# Substitutions in a minibinder against a putative DNA-binding protein

The target was a DNA-binding protein, annotated as a putative nucleotide-binding protein; the chain used may represent one domain of it.

Target sequence: MEKEEYAIILEYLPNGYPLERKMMPIAQAIGEVNMTLLELVPRRGISLEIGERVYIGEGKRDKVYYILGRLHKEKLTESAKSQLQEFIKKIVSEKKQKFVDFFNKSEAINKRIHQIELLPGFGKKHTQEILKQRKEKPFESLEDIKARIANLPDPEKAIEKRILQELTEFERYKLFTY

Starting minibinder, 71 residues: SKERKEEYKRLMEKASELFQALQAAELKYERKKKEEGEPSEEYRKEFERKMREGDKPFQEVLKQIQELKDQ

Predicted starting complex, target first:
């Protein structure tokens, strides 16, 4: 697992969580590389903007005072969940080759389940056809996958939905998150 | 566990108290600067000393919270 150097702010609570009666500022964030949900304490006198990119690496942190650790998914505010969807959409759009590589290199989890079947709307028939087609010629793009497989759900949207599920719900098998 | 949740709550309350003390000291210092201009060197050094002394226990409590969350 690579170290996170930057995170995107999902939520800024200048007075902490309302029901905890705390007067310490808290930010909810997501690491750009590993998509790790984080709780942060901002430096005093600093206001954070939702969507802002902040440094969280080992060097001097100009806006983050302390990294409290992983944010438990139940603590995500509704505003943070909305911003998380925007973050995921951007990451999938910017890193399309990573997801093309997933389709070309994905493996069976066990005798009954293939990694591709964990994508929303992707069934066993889709999976078998994808494996057949990639053996003949590796996929070159998400559009290529959709063009070569009949009645396939939009691969980009399926990836977005799966990442969101892994970040906000319990998933036994992780495809794109840790 | 119930004990872990109670310890987390206790540590968060302590962190909040320490944060509020540091924030109050900063607000007082900034108010003085706004009303009177740059404070004396003596006043500035005392403010910096208070901030360093308050920062130590605050970081220690935050470290304890982090360690508890990692369990």
């Amino acid at each position: 697992m690579e170290k996170e150097e930057y995170a995107i702010i999902l939520e800024y609570l200048p007075n902490g969580y309302p029901l905890e009666r705390k007067m310490m500022p808290i930010a909810q964030a997501i690491g750009e590389v590993n998509m790790t949900l984080l709780e942060l304490v901002p430096r005093r006198g600093i206001s954070l903007e939702i969507g802002e990119r902040v440094y969280i690496g080992e060097g001097k942190r100009d806006k983050v005072y302390y990294i409290l650790g992983r944010l438990h998914k139940e603590k995500l505010t509704e505003s943070a969940k909305s911003q998380l969807q925007e973050f995921i959409k951007k990451i999938v759009s910017e890193k399309k080759q990573k997801f093309v590589d997933f389709f070309n290199k994905s493996e069976a989890i066990n005798k009954r389940i293939h990694q591709i079947e964990l994508l929303p709307g992707f069934g066993k028939k889709h999976t078998q056809e994808i494996l057949k087609q990639r053996k003949e010629k590796p996929f070159e793009s998400l559009e290529d996958i959709k063009a070569r497989i009949a009645n396939l759900p939009d691969p980009e949207k399926a990836i977005e939905k799966r990442i969101l599920q892994e970040l906000t719900e319990f998933e036994r098998y992780k495809l794109f998150t840790y | 566990s119930k004990e872990r949740k109670e310890e987390y709550k206790r540590l968060m309350e302590k962190a909040s108290e320490l944060f509020q003390a540091l924030q109050a000291a900063e607000l007082k210092y900034e108010r003085k600067k706004k009303e009177e201009g740059e404070p004396s060197e003596e006043y500035r050094k005392e403010f910096e000393r208070k901030m360093r002394e308050g920062d130590k226990p605050f970081q220690e409590v935050l470290k304890q919270i982090q360690e508890l969350k990692d369990q």

The target site comprised a loop from Tyr17 to Pro25, strand residues including Glu39, Val41 and Tyr65 to Arg70, and the nearby Arg44 and Lys75. Binder helix 1 lay mainly along the loop, and helix 2 along the strands. All structures and binding effects described here came from computation, not from experiment. Each step was compared with the reference, the best design up to that point, beginning with the starting minibinder.

## Helix 2 and the target strands

Step 1 combined Lys63Val and Gln66Ile in helix 2, and predicted binding was weaker. Val63 sat closer against target Tyr66 than the lysine had. Ile66 touched target Tyr66, Ile67 and Leu68 but could not make the glutamine's hydrogen bond to Tyr66, and binder Leu62 lost contact with target Leu68. The added nonpolar surface may not have covered those losses. The reference was unchanged.

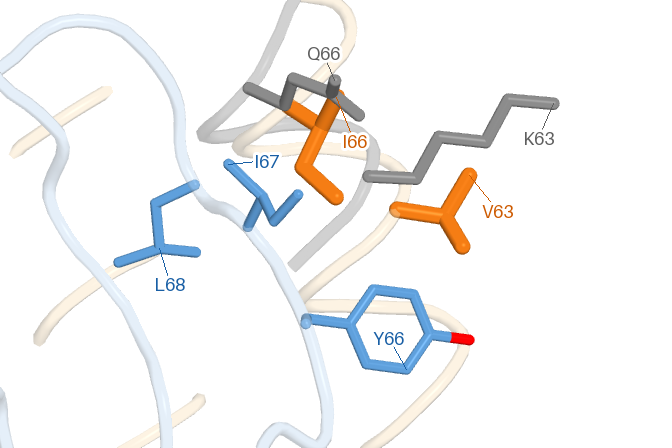
Gln66Ile and Lys63Val beside target Tyr66, Ile67 and Leu68, with old side chains in gray, new ones in orange and target residues in blue. Throughout, dashed lines are the polar contacts of just the one model drawn; a bond that most other predictions lack is treated as absent in the text.

Step 2 paired Ala25Leu in helix 1 with Gln59Leu in helix 2, which left predicted binding about the same. Binder position 25 made no lasting target contact with either side chain. Leu59 gave up the glutamine's hydrogen bond to target Tyr65 and lay against both Tyr65 and Tyr66, plausibly an even exchange. Neither substitution was kept from this step.

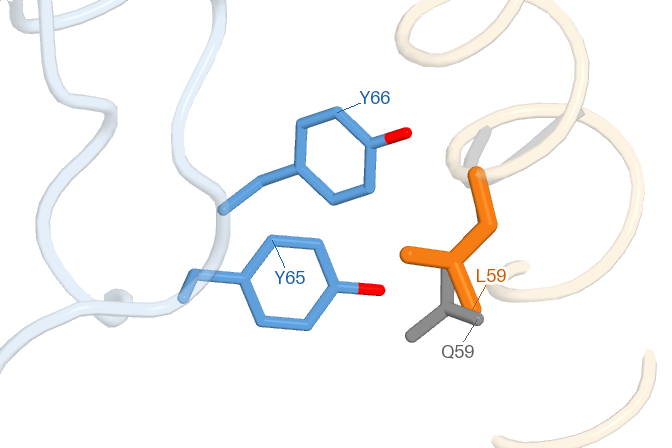
Gln59Leu with target Tyr65 and Tyr66.

In step 3, Leu22Gln in helix 1 and Lys69Tyr in helix 2 were together predicted to be damaging. Binder Gln22 only grazed target Arg44, where the leucine had rested. Lys69 had formed a salt bridge with target Glu39 and a hydrogen bond to the backbone of target Arg70. Tyr69 replaced these with a neutral hydrogen bond and packing at Glu39, perhaps a poorer match for a carboxylate. The pair was dropped.

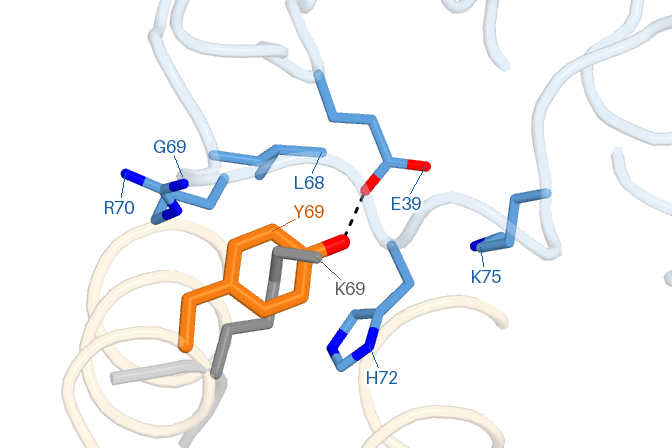
Lys69Tyr among target Glu39, Leu68, Gly69, Arg70, His72 and Lys75.

## The target's methionine loop and the adjoining tyrosines

Step 4 introduced Met12Asp and Ser16Met in helix 1, and the modelled interface deteriorated sharply. The variant could not be placed reliably on the target, so its contacts were unknown. In the reference, binder Met12 had lain against target Lys22 and Met24, while Ser16 hydrogen-bonded to the backbone of target Met23. Putting a charge beside a methionine, or a long side chain where a small hydroxyl met the backbone, could each have been disruptive. Both were discarded.

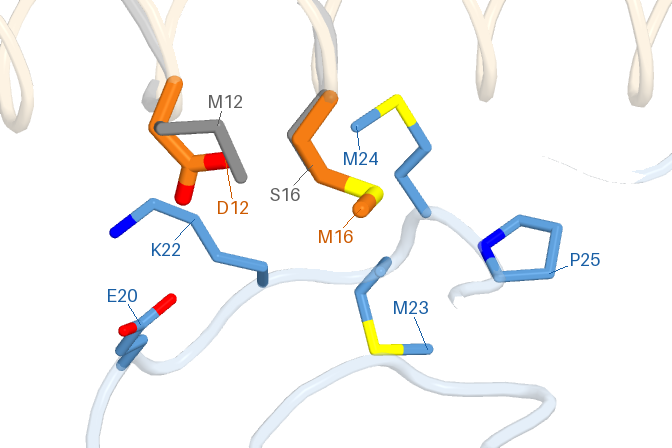
Ser16Met and Met12Asp laid onto the earlier design's pose, beside target Glu20, Lys22, Met23, Met24 and Pro25.

With Gln59Leu and Gln66Arg in step 5, predicted binding was stronger. Binder Leu59 again spanned target Tyr65 and Tyr66. Arg66 kept the packing with target Tyr66 and Leu68, and exchanged the hydrogen bond to Tyr66 for one to the Ile67 backbone. Binder Leu62 also reached target Val41, and Lys63 settled against Tyr66. Arginine's aliphatic stem and polar tip suit an exposed strand, and step 2 hinted that Leu59 was not sufficient, but neither substitution was tested alone. This variant became the reference.

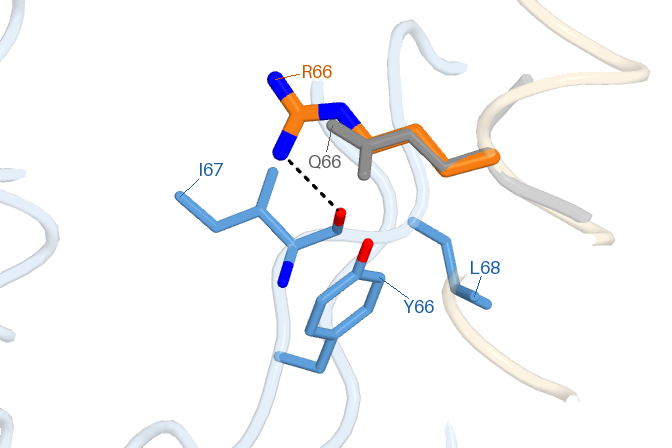
Gln66Arg next to target Tyr66, Ile67 and Leu68.

Step 6 made Lys9Asp in helix 1 and Arg66Trp in helix 2; the modelled interface deteriorated. Binder Lys9 had been marginal to the site, but Asp9 brought a negative charge near target Glu20. Trp66 still covered target Tyr66 and Leu68, without the backbone hydrogen bond to Ile67, and binder Leu62 drew away from target Val41. Repulsion, lost polar contact or both could have been responsible. The reference stood.

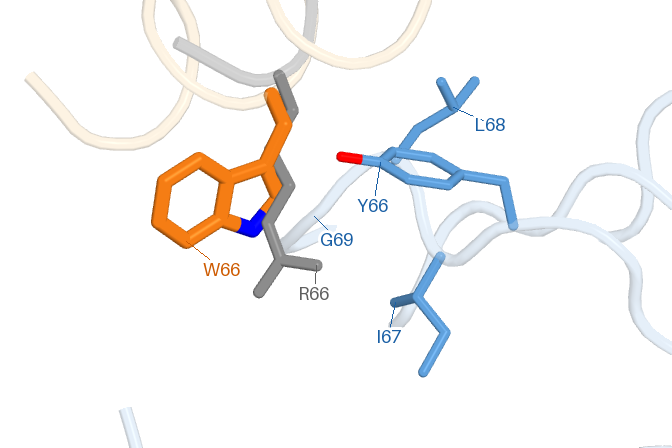
Arg66Trp with target Tyr66, Ile67, Leu68 and Gly69.

The substitutions of step 7, Gln20Ala in helix 1 and Leu62Ser in helix 2, gave weaker predicted binding. Binder Ala20 lost the glutamine's contact with target Met23, and Ser16 moved its backbone hydrogen bond from target Met23 to Met24. Leu62 had filled a hydrophobic patch formed by target Met24, Val41, Tyr65, Tyr66 and Leu68, of which the small, polar Ser62 reached only Tyr66. Vacating that patch was the likelier cost, and the variant was set aside.

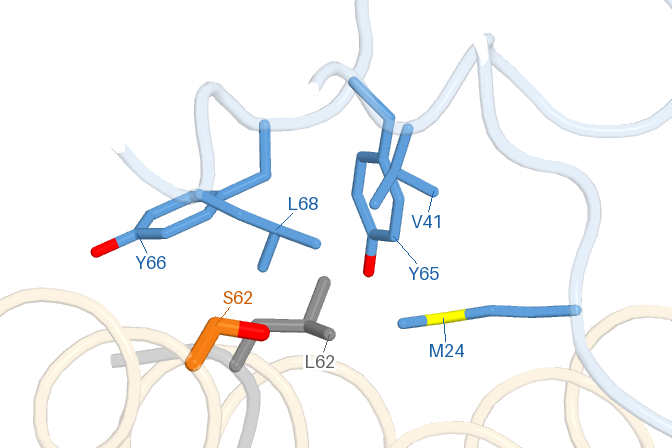
Leu62Ser facing target Met24, Val41, Tyr65, Tyr66 and Leu68.

Gln20His and Phe58Trp, tried in step 8, were also predicted to be damaging. In helix 2, Trp58 retained the phenylalanine's contacts with target Met24 and Tyr65 and added Val41 and Arg44. In helix 1, however, His20 scarcely reached target Met23, and Ser16 lost its hydrogen bond to that residue's backbone. The larger ring may have shifted the binder against the loop, though the histidine could also have been at fault. Neither was retained.

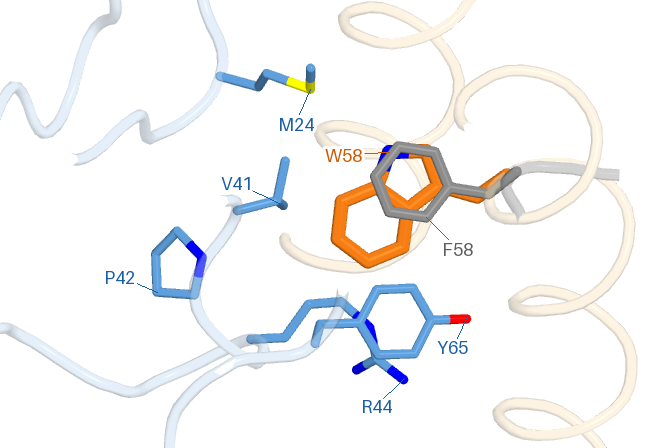
Phe58Trp among target Met24, Val41, Pro42, Arg44 and Tyr65.

Step 9 brought Glu13Arg and Ser16Thr into helix 1, and the modelled interface improved. Binder Glu13 had only brushed target Lys22, whereas Arg13 formed a salt bridge with target Glu20 and lay along Met23. Thr16 kept a hydroxyl for the loop backbone, now bonding to target Met24, and rested against Met23 instead of Lys22. Binder Met12 gained contact with target Ile26, while Gln20 left Met23. Charge pairing and a closer fit were both plausible contributors. Both substitutions entered the reference.

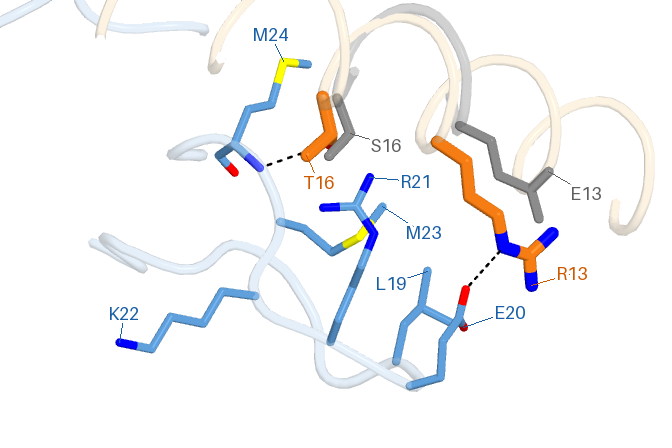
Ser16Thr and Glu13Arg along target Leu19, Glu20, Arg21, Lys22, Met23 and Met24.

## Around target Arg44 and the loop edge

Step 10, with Glu26Asp in helix 1 and Lys63Arg in helix 2, was predicted to be tolerated, with no clear gain. The shorter binder Asp26 preserved the salt bridge to target Arg44 but not the packing against it, and Arg63 made only glancing contact with target Tyr66. Both charges were conserved, which may explain the indifference. The reference was unchanged.

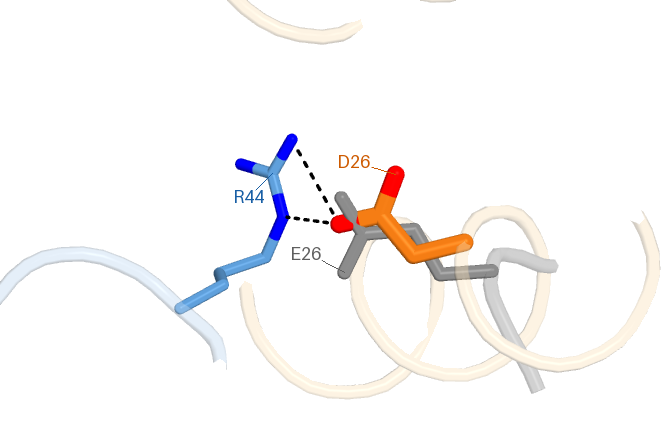
Glu26Asp beside target Arg44.

Predicted binding was little changed by Arg13Asn and Glu17Gln in step 11. Binder Asn13 lost the salt bridge to target Glu20 and only skimmed Arg21 and Met23. Binder position 17, also in helix 1, stayed at the fringe of target Arg21. The salt bridge therefore seemed dispensable, raising the possibility that step 9 owed more to Thr16 or to removing Glu13. The pair was not adopted.

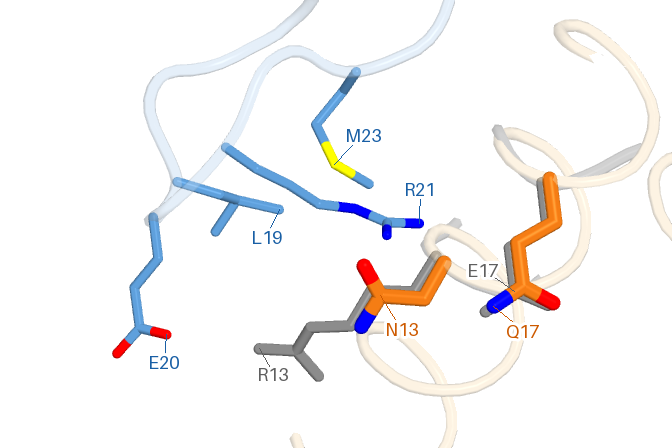
Arg13Asn and Glu17Gln near target Leu19, Glu20, Arg21 and Met23.

Step 12 placed Phe19Tyr and Leu22Gln in helix 1, and the modelled interface held steady. Binder Tyr19 covered target Met24, Pro25 and Arg44 as the phenylalanine had, and Gln22 this time rested against Arg44. That tolerance pointed toward Lys69Tyr as the liability in step 3, although the backgrounds differed. The reference stayed in place.

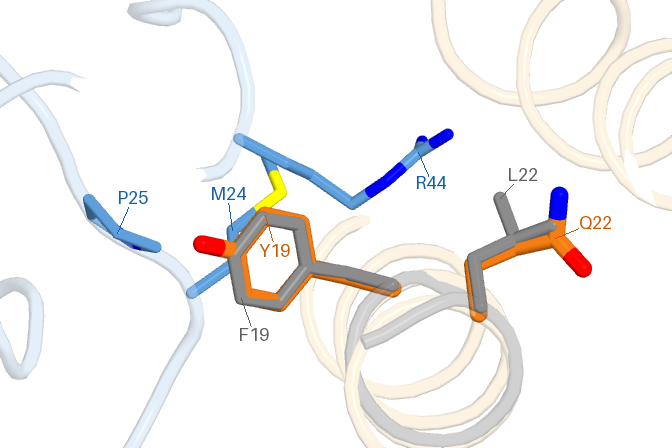
Phe19Tyr and Leu22Gln with target Met24, Pro25 and Arg44.

In step 13, Leu22Ala and Phe58Met left predicted binding essentially level. Even alanine at binder position 22 touched target Arg44. Met58 kept target Tyr65 but lost Met24; binder Leu62 lost target Val41, and Lys63 lost target Tyr66, to which binder Arg66 gained a hydrogen bond. The contacts did not readily explain why so much lost packing cost so little. Neither substitution was carried forward.

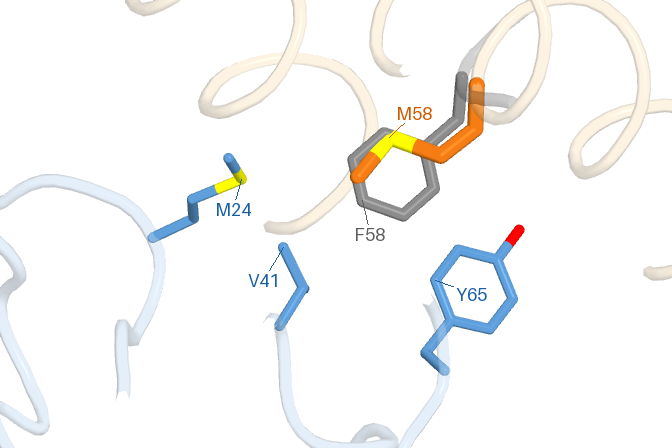
Phe58Met facing target Met24, Val41 and Tyr65.

## The polar contacts at either side of the site

Step 14 combined Tyr8Leu in helix 1 with Lys69Met in helix 2 and was predicted to be tolerated. Binder Leu8 lost the tyrosine's hydrogen bonds to target Glu39 and Lys75. Met69 stayed against target Leu68 and Gly69 but gave up the Glu39 salt bridge and the bond to the Arg70 backbone. These polar contacts may have contributed little net energy, since water competes for such groups. The reference was retained.

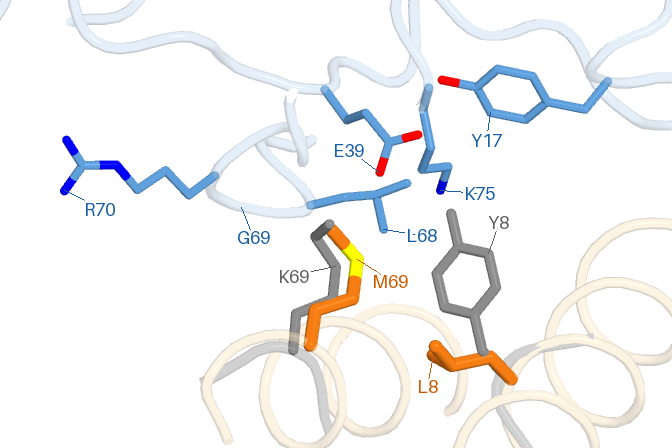
Lys69Met and Tyr8Leu near target Tyr17, Glu39, Leu68, Gly69, Arg70 and Lys75.

Thr16Ile and Asp55Ser followed in step 15, and predicted binding was far weaker. Binder Ile16 still touched target Met23 but had no hydroxyl for the Met24 backbone. In helix 2, Ser55 lost the aspartate's salt bridge with target Arg44. Binder Met12 also separated from target Ile26, and Arg13 from target Glu20. Polar anchors on both helices had gone at once, so their shares of the loss could not be separated. The variant was rejected.

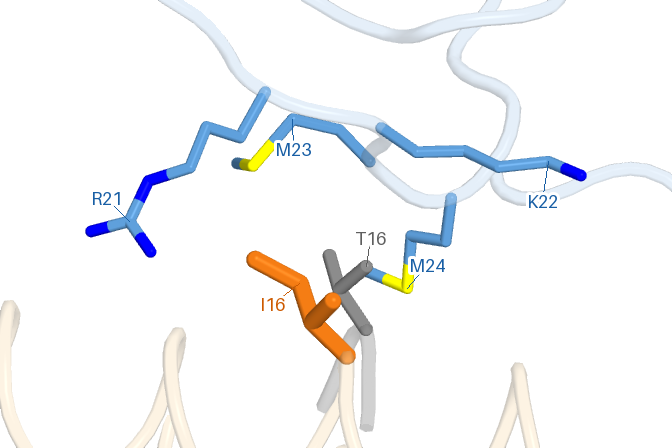
Thr16Ile beside target Arg21, Lys22, Met23 and Met24.

Step 16 paired Tyr8Leu with Lys69Glu, and the modelled interface deteriorated severely. Binder Leu8 again had no stable target contact. Glu69 lost the lysine's interactions and put a negative charge close to target Glu39, while the links from binder Met12 and Arg13 to target Ile26 and Glu20 disappeared. This variant differed from that of step 14 only at position 69, which singled out the glutamate, most likely through repulsion. It was not kept.

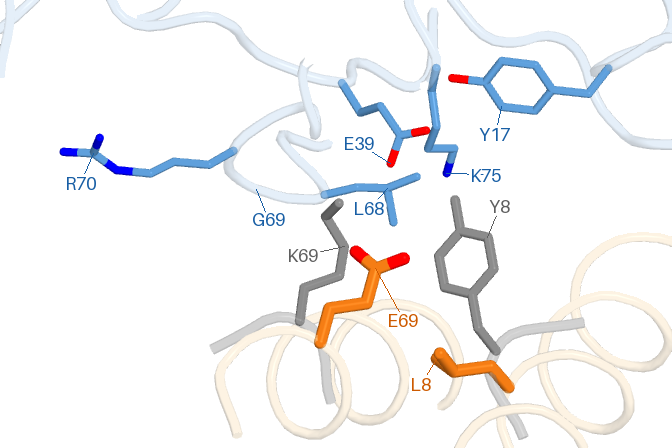
Lys69Glu and Tyr8Leu near target Tyr17, Glu39, Leu68, Gly69, Arg70 and Lys75.

## The whole interface

The best design was the reference from step 9, carrying Glu13Arg, Ser16Thr, Gln59Leu and Gln66Arg. Its predicted binding was far stronger than that of the starting design, and its interface was modelled with confidence.

Final sequence: SKERKEEYKRLMRKATELFQALQAAELKYERKKKEEGEPSEEYRKEFERKMREGDKPFLEVLKQIRELKDQ

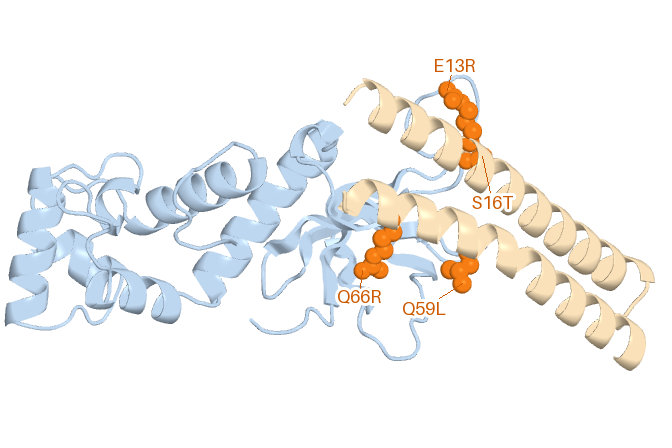
The final complex, with the target in pale blue, the binder in pale orange and side chains that differ from the start as orange spheres.

The predictions favored a hydrophobic center around target Met24 and the Tyr65 to Leu68 strand. Binder Leu62 and Met12 supplied aliphatic packing, position 19 accepted phenylalanine or tyrosine, and position 58 accepted phenylalanine or methionine. Around this center, they favored a small hydroxyl side chain at binder position 16 for the loop backbone, and acids at positions 55 and 26 for target Arg44. Along the strand, the preferred combination was Leu59 with the long, polar-tipped Arg66, and lysine or methionine suited position 69. Binder positions 8, 13 and 22 appeared more permissive.

The clearest thing to avoid was an acid at binder position 69, opposite target Glu39. With less certainty, because the substitutions came in pairs, the predictions also disfavored aspartate at binder positions 9 and 12, hydrophobic replacements at 16 and 66, serine at 55 and 62, and larger rings such as Trp58 and Tyr69.